The target is the bacterial ribosome-binding factor A, possibly a single domain of it.

Target sequence: MAKIRTGRVGEQIKKELSLLIQTELKDPRIGFITVTGVDVTNDLSQAKVYLSVLGDEEQKTSSLKALDKANGYLRSELGKRIRLRHIPELIFKIDESIAYGSRIEKLLSDIDKDEK

Starting nanobody, numbered straight along the chain: QVKLQESGGGLVQPGGSLRLSCASSVPLSSLNQMGWYRQAPGKQRELVAGIRGATNTSYADSVKGRFTISRDDAKNTVFLQMNSLTTEDTAVYYCNALMVADREIYDYWGQGTQVTVSS

All structures and binding effects described here are computed predictions; nobody has measured any of them.

The incumbent is the starting nanobody. A candidate carries R103S + I105H, both in CDR3. R103 forms a salt bridge with the target's E16 but also lies near the like-charged R81, while I105 packs against the target's S18 and L19. What happens when both side chains are replaced by these polar ones?

Result: Predicted binding is much weaker, and the incumbent stays. The model no longer settles on a dependable placement, so no new contacts can be read for S103 or H105. One mutation removes a charge and the other a greasy side chain, and the pair leaves their shares unresolved.

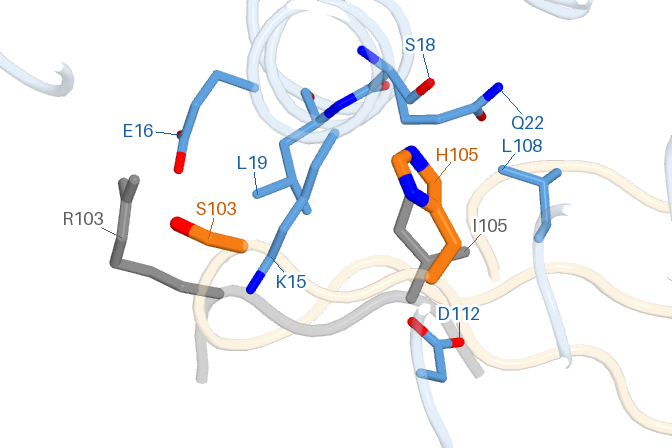
Close-up of R103S and I105H laid onto the incumbent's pose, with the old side chains gray, the new ones orange and target residues including K15, E16, S18 and L19 blue. Throughout, dashed lines are the polar contacts of just the one model drawn; the discussion ignores those that don't recur across predictions.

Against the same incumbent, consider S58K + D107N. S58, in CDR2, packs against the target's L54; D107, in CDR3, has no steady target contact. Does a long, positively charged side chain suit position 58?

Result: This candidate is expected to be a much weaker binder, so the incumbent is unchanged. Neither new residue has a trustworthy position in the model. A plausible reason is that lysine brings bulk and charge to a spot where a small serine sat beside a greasy leucine, though D107N may also contribute.

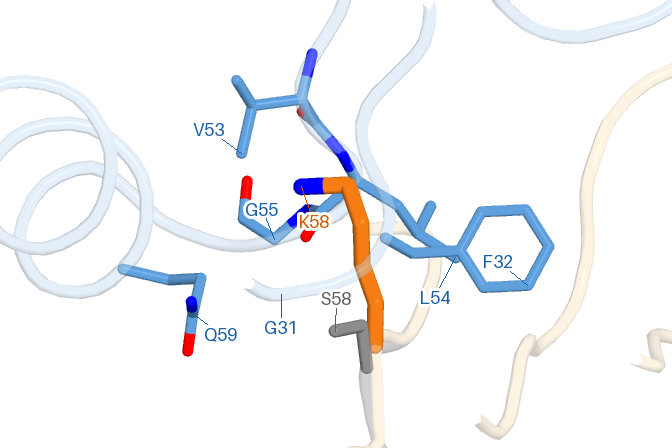
Close-up of S58K laid onto the incumbent's pose, with target residues including F32, L54 and G55.

The next candidate has R103F + D107H. R103 still pairs with the target's E16 close to R81, and D107 still lacks a steady partner. Can an aromatic ring take over from the arginine?

Result: The pair is computed to be highly unfavorable and is dropped. The predicted complex is too uncertain to assign contacts to F103 or H107. Phenylalanine cannot form a salt bridge with E16, but whether that drives the loss is unclear, since D107H came with it.

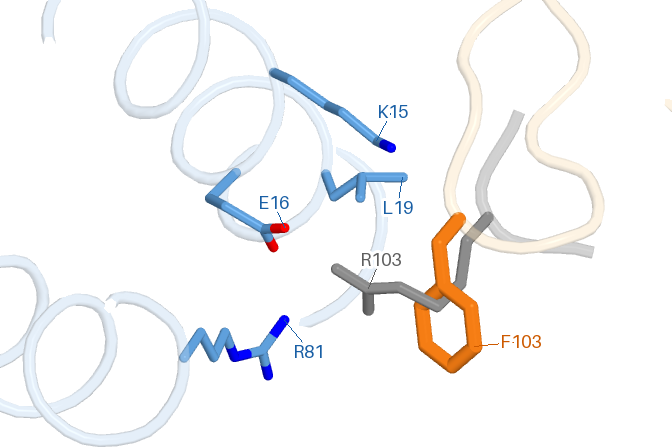
Close-up of R103F, with the target's K15, E16, L19 and R81.

Now take I51L + E104Y. I51, in CDR2, makes only slight contact with the target's F32, whereas E104, in CDR3, forms a salt bridge with K15. What does it cost to trade that negative charge for an aromatic ring?

Result: Predicted affinity is about level with the incumbent, which is kept. L51 still grazes F32, and Y104 touches K15, L19 and D114 only lightly. Elsewhere, the binder's Q33 now packs against the target's Q22, and R52 packs against G31 instead of I21. The lost salt bridge may be offset by these small changes, or may matter little by itself.

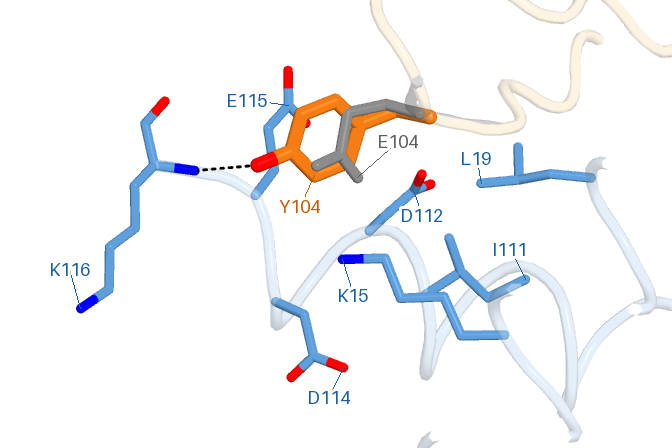
Close-up of E104Y, with target residues including K15, L19, D112 and D114.

In R52H + D107S, the CDR2 residue R52 changes. Its side chain hydrogen-bonds to the backbone of the target's I21, L25 and I30, and it packs against I21 and I30. D107 has no steady contact. Can histidine do the arginine's work?

Result: The candidate is expected to reduce affinity, and the incumbent remains. H52 keeps only the hydrogen bond to the backbone of I21, and the binder's N56 loses its bond to the backbone of I30. S107 does gain packing against I111 and D112. The shorter histidine probably cannot cover as many partners as arginine.

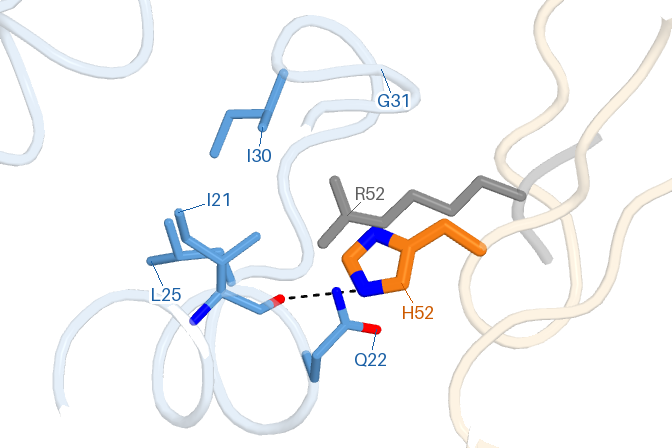
Close-up of R52H, with the target's I21, Q22, L25, I30 and G31.

Another candidate joins M34E + R103L. M34, in CDR1, lightly touches the target's F32; R103 has its salt bridge with E16 and its like-charged neighbor R81. How do a new negative charge and a lost positive one fare together?

Result: Predicted binding is weaker, so neither mutation is carried forward. E34 still only brushes F32, and L103 makes faint contact with K15 and L19. Q33 gains packing against Q22, but R52 loses its packing on I21 and N56 its hydrogen bond to the backbone of I30. A charge beside aromatic F32 is a likely handicap, although R103L could share the blame.

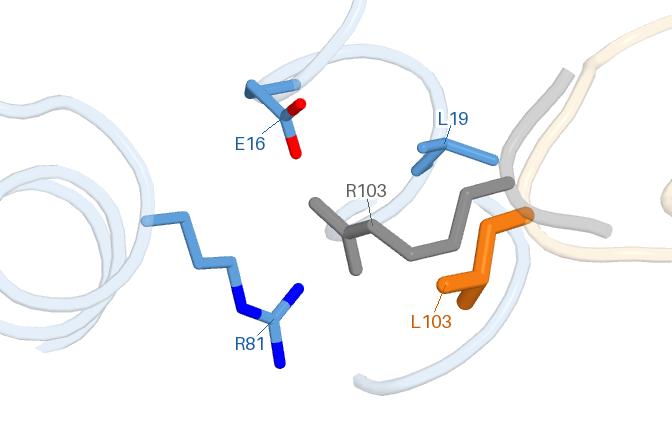
Close-up of R103L, with the target's E16, L19 and R81.

R103N + I105N puts asparagine at two CDR3 positions. The residues replaced are the arginine paired with the target's E16 and the isoleucine packed on S18 and L19. Is a compact polar side chain enough at both?

Result: It is computed to be far less favorable than the incumbent, which stays. The modelled pose is not reliable enough to show what either asparagine touches. Charge and greasy surface disappear together, so the damage cannot be assigned to one position.

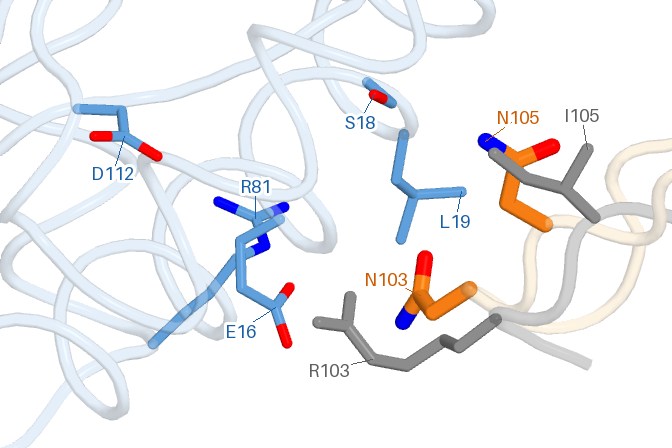
Close-up of R103N and I105N, with target residues including E16, S18, L19 and R81.

Consider Y59T + R103Q. Y59, in CDR2, lightly touches the target's L54 and G55, and R103 bridges to E16 near R81. Does an uncharged but polar glutamine serve at 103?

Result: No real change in affinity is expected, and the incumbent is kept. T59 retains the light contacts with L54 and G55, while Q103 only grazes K15 and L19. The pose shifts: the binder's D61 now packs against the target's D56, and both R52 and N56 lose hydrogen bonds to the backbone of I30. Glutamine escapes the repulsion from R81 as well as losing the attraction to E16, which may partly balance out.

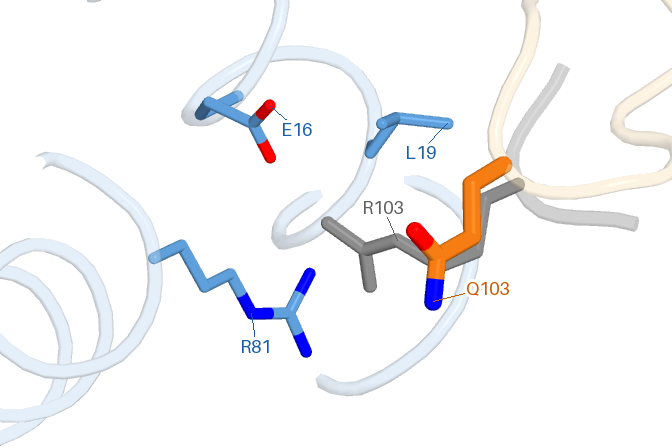
Close-up of R103Q, with the target's E16, L19 and R81.

G50Q + R103K pairs a CDR2 change with one in CDR3. G50 sits lightly against the target's F32 and L54, and R103 has the contacts already described. If lysine preserves the positive charge, does the candidate hold up?

Result: Predicted binding is far weaker, leaving the incumbent in place. Neither Q50 nor K103 can be placed with confidence. Glutamine adds bulk where glycine had no side chain, a likely source of crowding near F32 and L54, but the lysine is not cleared.

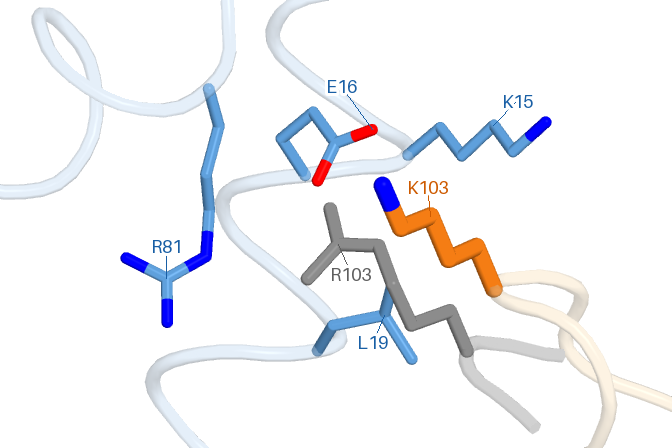
Close-up of R103K, with the target's K15, E16, L19 and R81.

Next comes L31F + I105E. L31, in CDR1, has no steady target contact; I105 packs on the target's S18 and L19. What follows from replacing a greasy residue at 105 with an acidic one?

Result: The candidate is expected to enhance affinity and becomes the new incumbent, carrying L31F and I105E forward. E105 hydrogen-bonds to S18, while F31 still lacks a steady contact. Q33 gains packing on Q22 and a hydrogen bond to the backbone of I33, and R52 exchanges packing on I21 for packing on G31. The polar partner found by E105 may help, though L31F is not ruled out as a contributor.

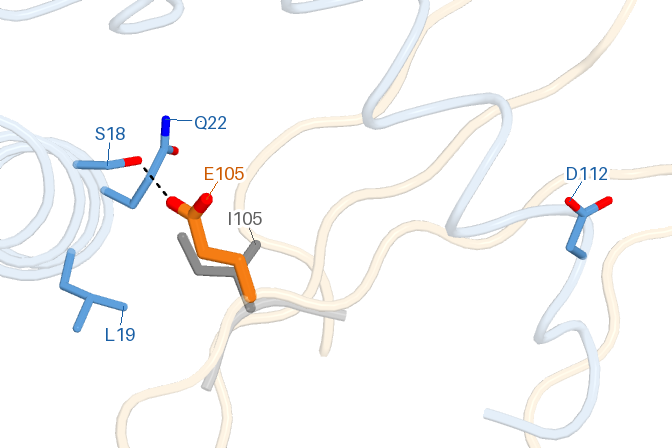
Close-up of I105E, with the target's S18, L19, Q22 and D112.

On this updated incumbent, try N32T + D107G. N32, in CDR1, hydrogen-bonds to the backbone of the target's Q22. D107 now lightly touches the target's R103 and L107. Will threonine keep hold of Q22?

Result: The pair is computed to be unfavorable and is rejected. T32 does hold on, hydrogen-bonding to and packing against Q22, whereas G107 has no steady contact. The listed contacts do not clearly explain the loss.

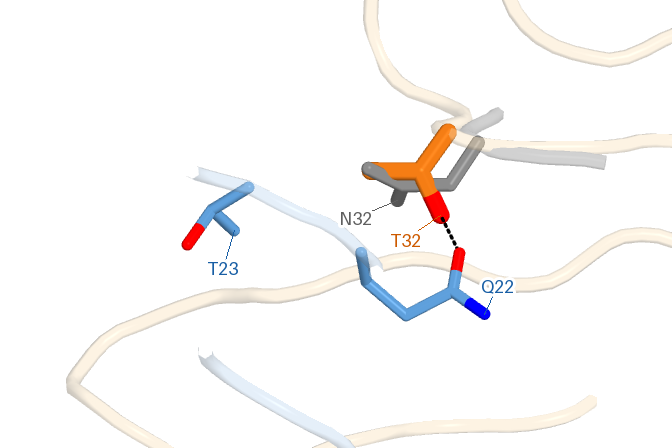
Close-up of N32T, with the target's Q22 and T23.

Y59R + L98I places a charge in CDR2 and reshapes a greasy residue in CDR3. Y59 brushes the target's L54 and G55; L98 packs against Q22. Which contacts survive?

Result: This is expected to be a weaker binder, and the incumbent stays. R59 keeps the same light touches, but I98 has no steady target contact. The missing packing on Q22 is a reasonable suspect, with the charge at 59 another.

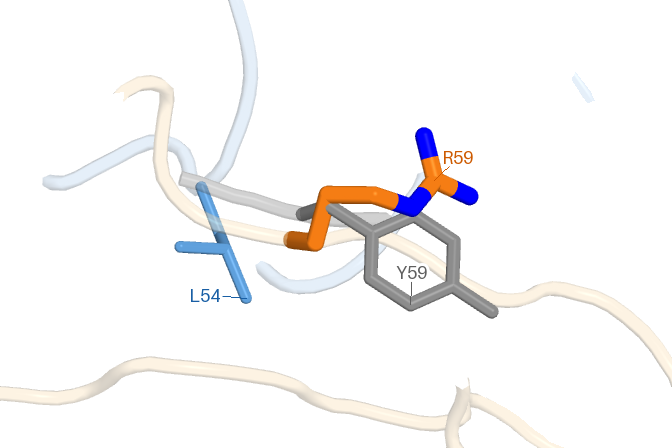
Close-up of Y59R, with the target's L54.

N32V + R52F alters two residues that hydrogen-bond to the target's backbone: N32 at Q22, and R52 at I21 and L25. R52 also packs against I30 and G31. Can greasy side chains stand in?

Result: Predicted binding is much weaker, so the incumbent holds. The model gives no dependable position for V32 or F52. Neither new side chain can hydrogen-bond, which probably matters here, but the two effects remain entangled.

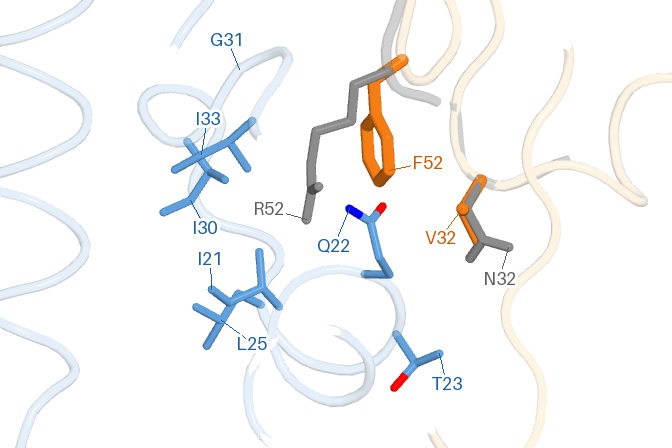
Close-up of N32V and R52F laid onto the incumbent's pose, with target residues including I21, Q22, L25 and I30.

In N32S + L98Q, both old residues meet the target's Q22: N32 hydrogen-bonds to its backbone and L98 packs against it. Do two polar replacements keep that region intact?

Result: Reduced affinity is expected, and neither mutation is kept. S32 hydrogen-bonds to Q22 and packs on it, but Q98 makes only faint contact, and the binder's Q33 loses its hydrogen bond to Q22. The gain at 32 seems not to repay the losses around it.

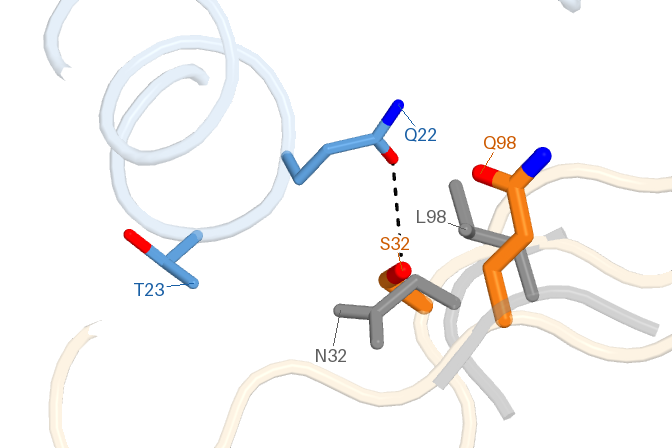
Close-up of N32S and L98Q, with the target's Q22 and T23.

N56G + E105I removes one CDR2 side chain and returns 105 to isoleucine. N56 hydrogen-bonds to the backbone of the target's P28, and E105 hydrogen-bonds to S18. Does renewed greasy packing compensate?

Result: The candidate is computed to be highly unfavorable, and the incumbent survives. G56 makes no steady contact; I105 packs on S18 and L19 again, and Q33 loses its bond to the backbone of I33. Glycine has no side chain with which to replace N56's hydrogen bond, a likely part of the loss, but the reversal at 105 may weigh in too.

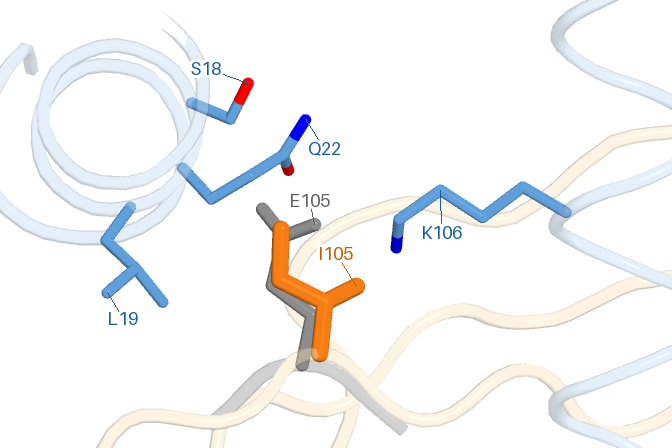
Close-up of E105I, with the target's S18, L19, Q22 and K106.

I51S + Y59F changes two CDR2 residues with light contacts: I51 against the target's F32, and Y59 against L54 and G55. Can such peripheral mutations matter?

Result: Predicted binding is stronger, making this the new incumbent; I51S and Y59F join L31F and I105E. S51 and F59 touch the same target residues just as lightly as before, so the contacts do not explain the gain or say which mutation supplies it.

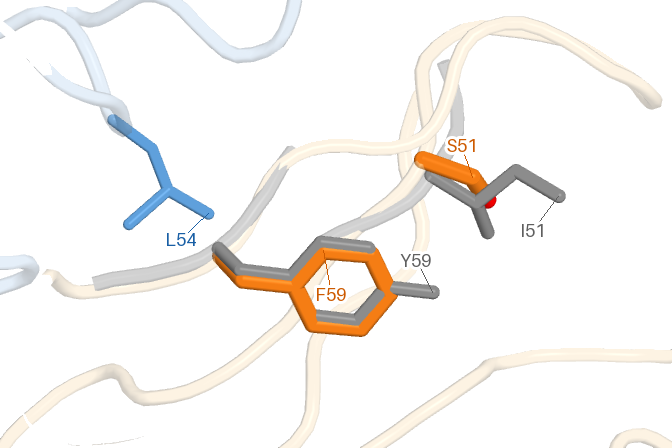
Close-up of I51S and Y59F, with the target's L54.

With all four mutations in place, consider G35F + N56H. G35, in CDR1, lightly touches the target's F32, and N56 hydrogen-bonds to the backbone of P28 and I30. Is there room for two larger rings?

Result: The candidate is expected to be a far weaker binder, so the incumbent is retained. No reliable contacts can be assigned to F35 or H56. Added bulk near F32 is a plausible problem, as is disturbing N56, and the pair does not separate them.

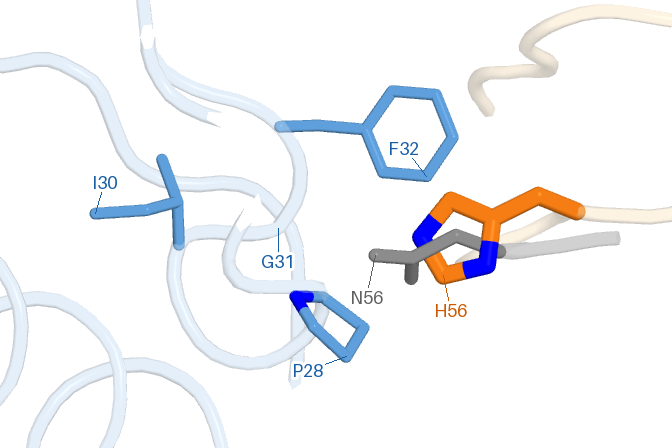
Close-up of N56H, with the target's P28, I30, G31 and F32.

The overall best is therefore the starting nanobody with L31F, I105E, I51S and Y59F, which is predicted to bind much more strongly than the start.

Final nanobody: QVKLQESGGGLVQPGGSLRLSCASSVPLSSFNQMGWYRQAPGKQRELVAGSRGATNTSFADSVKGRFTISRDDAKNTVFLQMNSLTTEDTAVYYCNALMVADREEYDYWGQGTQVTVSS

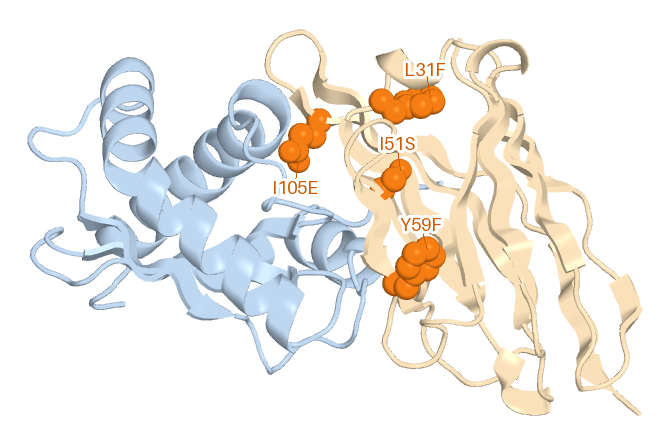
The whole final complex, with the target pale blue, the binder pale orange and the side chains that differ from the start shown as orange spheres.

What does this target want from a binder? The predictions favor polar side chains that reach its exposed backbone. R52 serves I21, L25 and I30, and both replacements tried there lose; N56 serves P28 and I30, and both of its replacements lose badly. N32 and Q33 work around Q22, where every change at 32 loses, although always alongside another mutation. Greasy L98 also appears worth keeping against Q22, and L47 packs on F32 and L54.

At 105, glutamate hydrogen-bonding to S18 is favored over isoleucine, but each comparison includes a second mutation. E104 and K64 form salt bridges with K15 and D56, yet losing the one at 104 costs little in the candidate tested. R103 is ambiguous: glutamine is roughly neutral, other replacements fall in losing pairs, and the final model no longer shows its bridge to E16, only its closeness to R81.

The predictions advise against bulk at G35 and G50, and against charge at M34 and S58, near F32 and L54. Light-contact positions 51 and 59 tolerate more change, and serine with phenylalanine is the favored combination. None of these paired tests proves a single cause.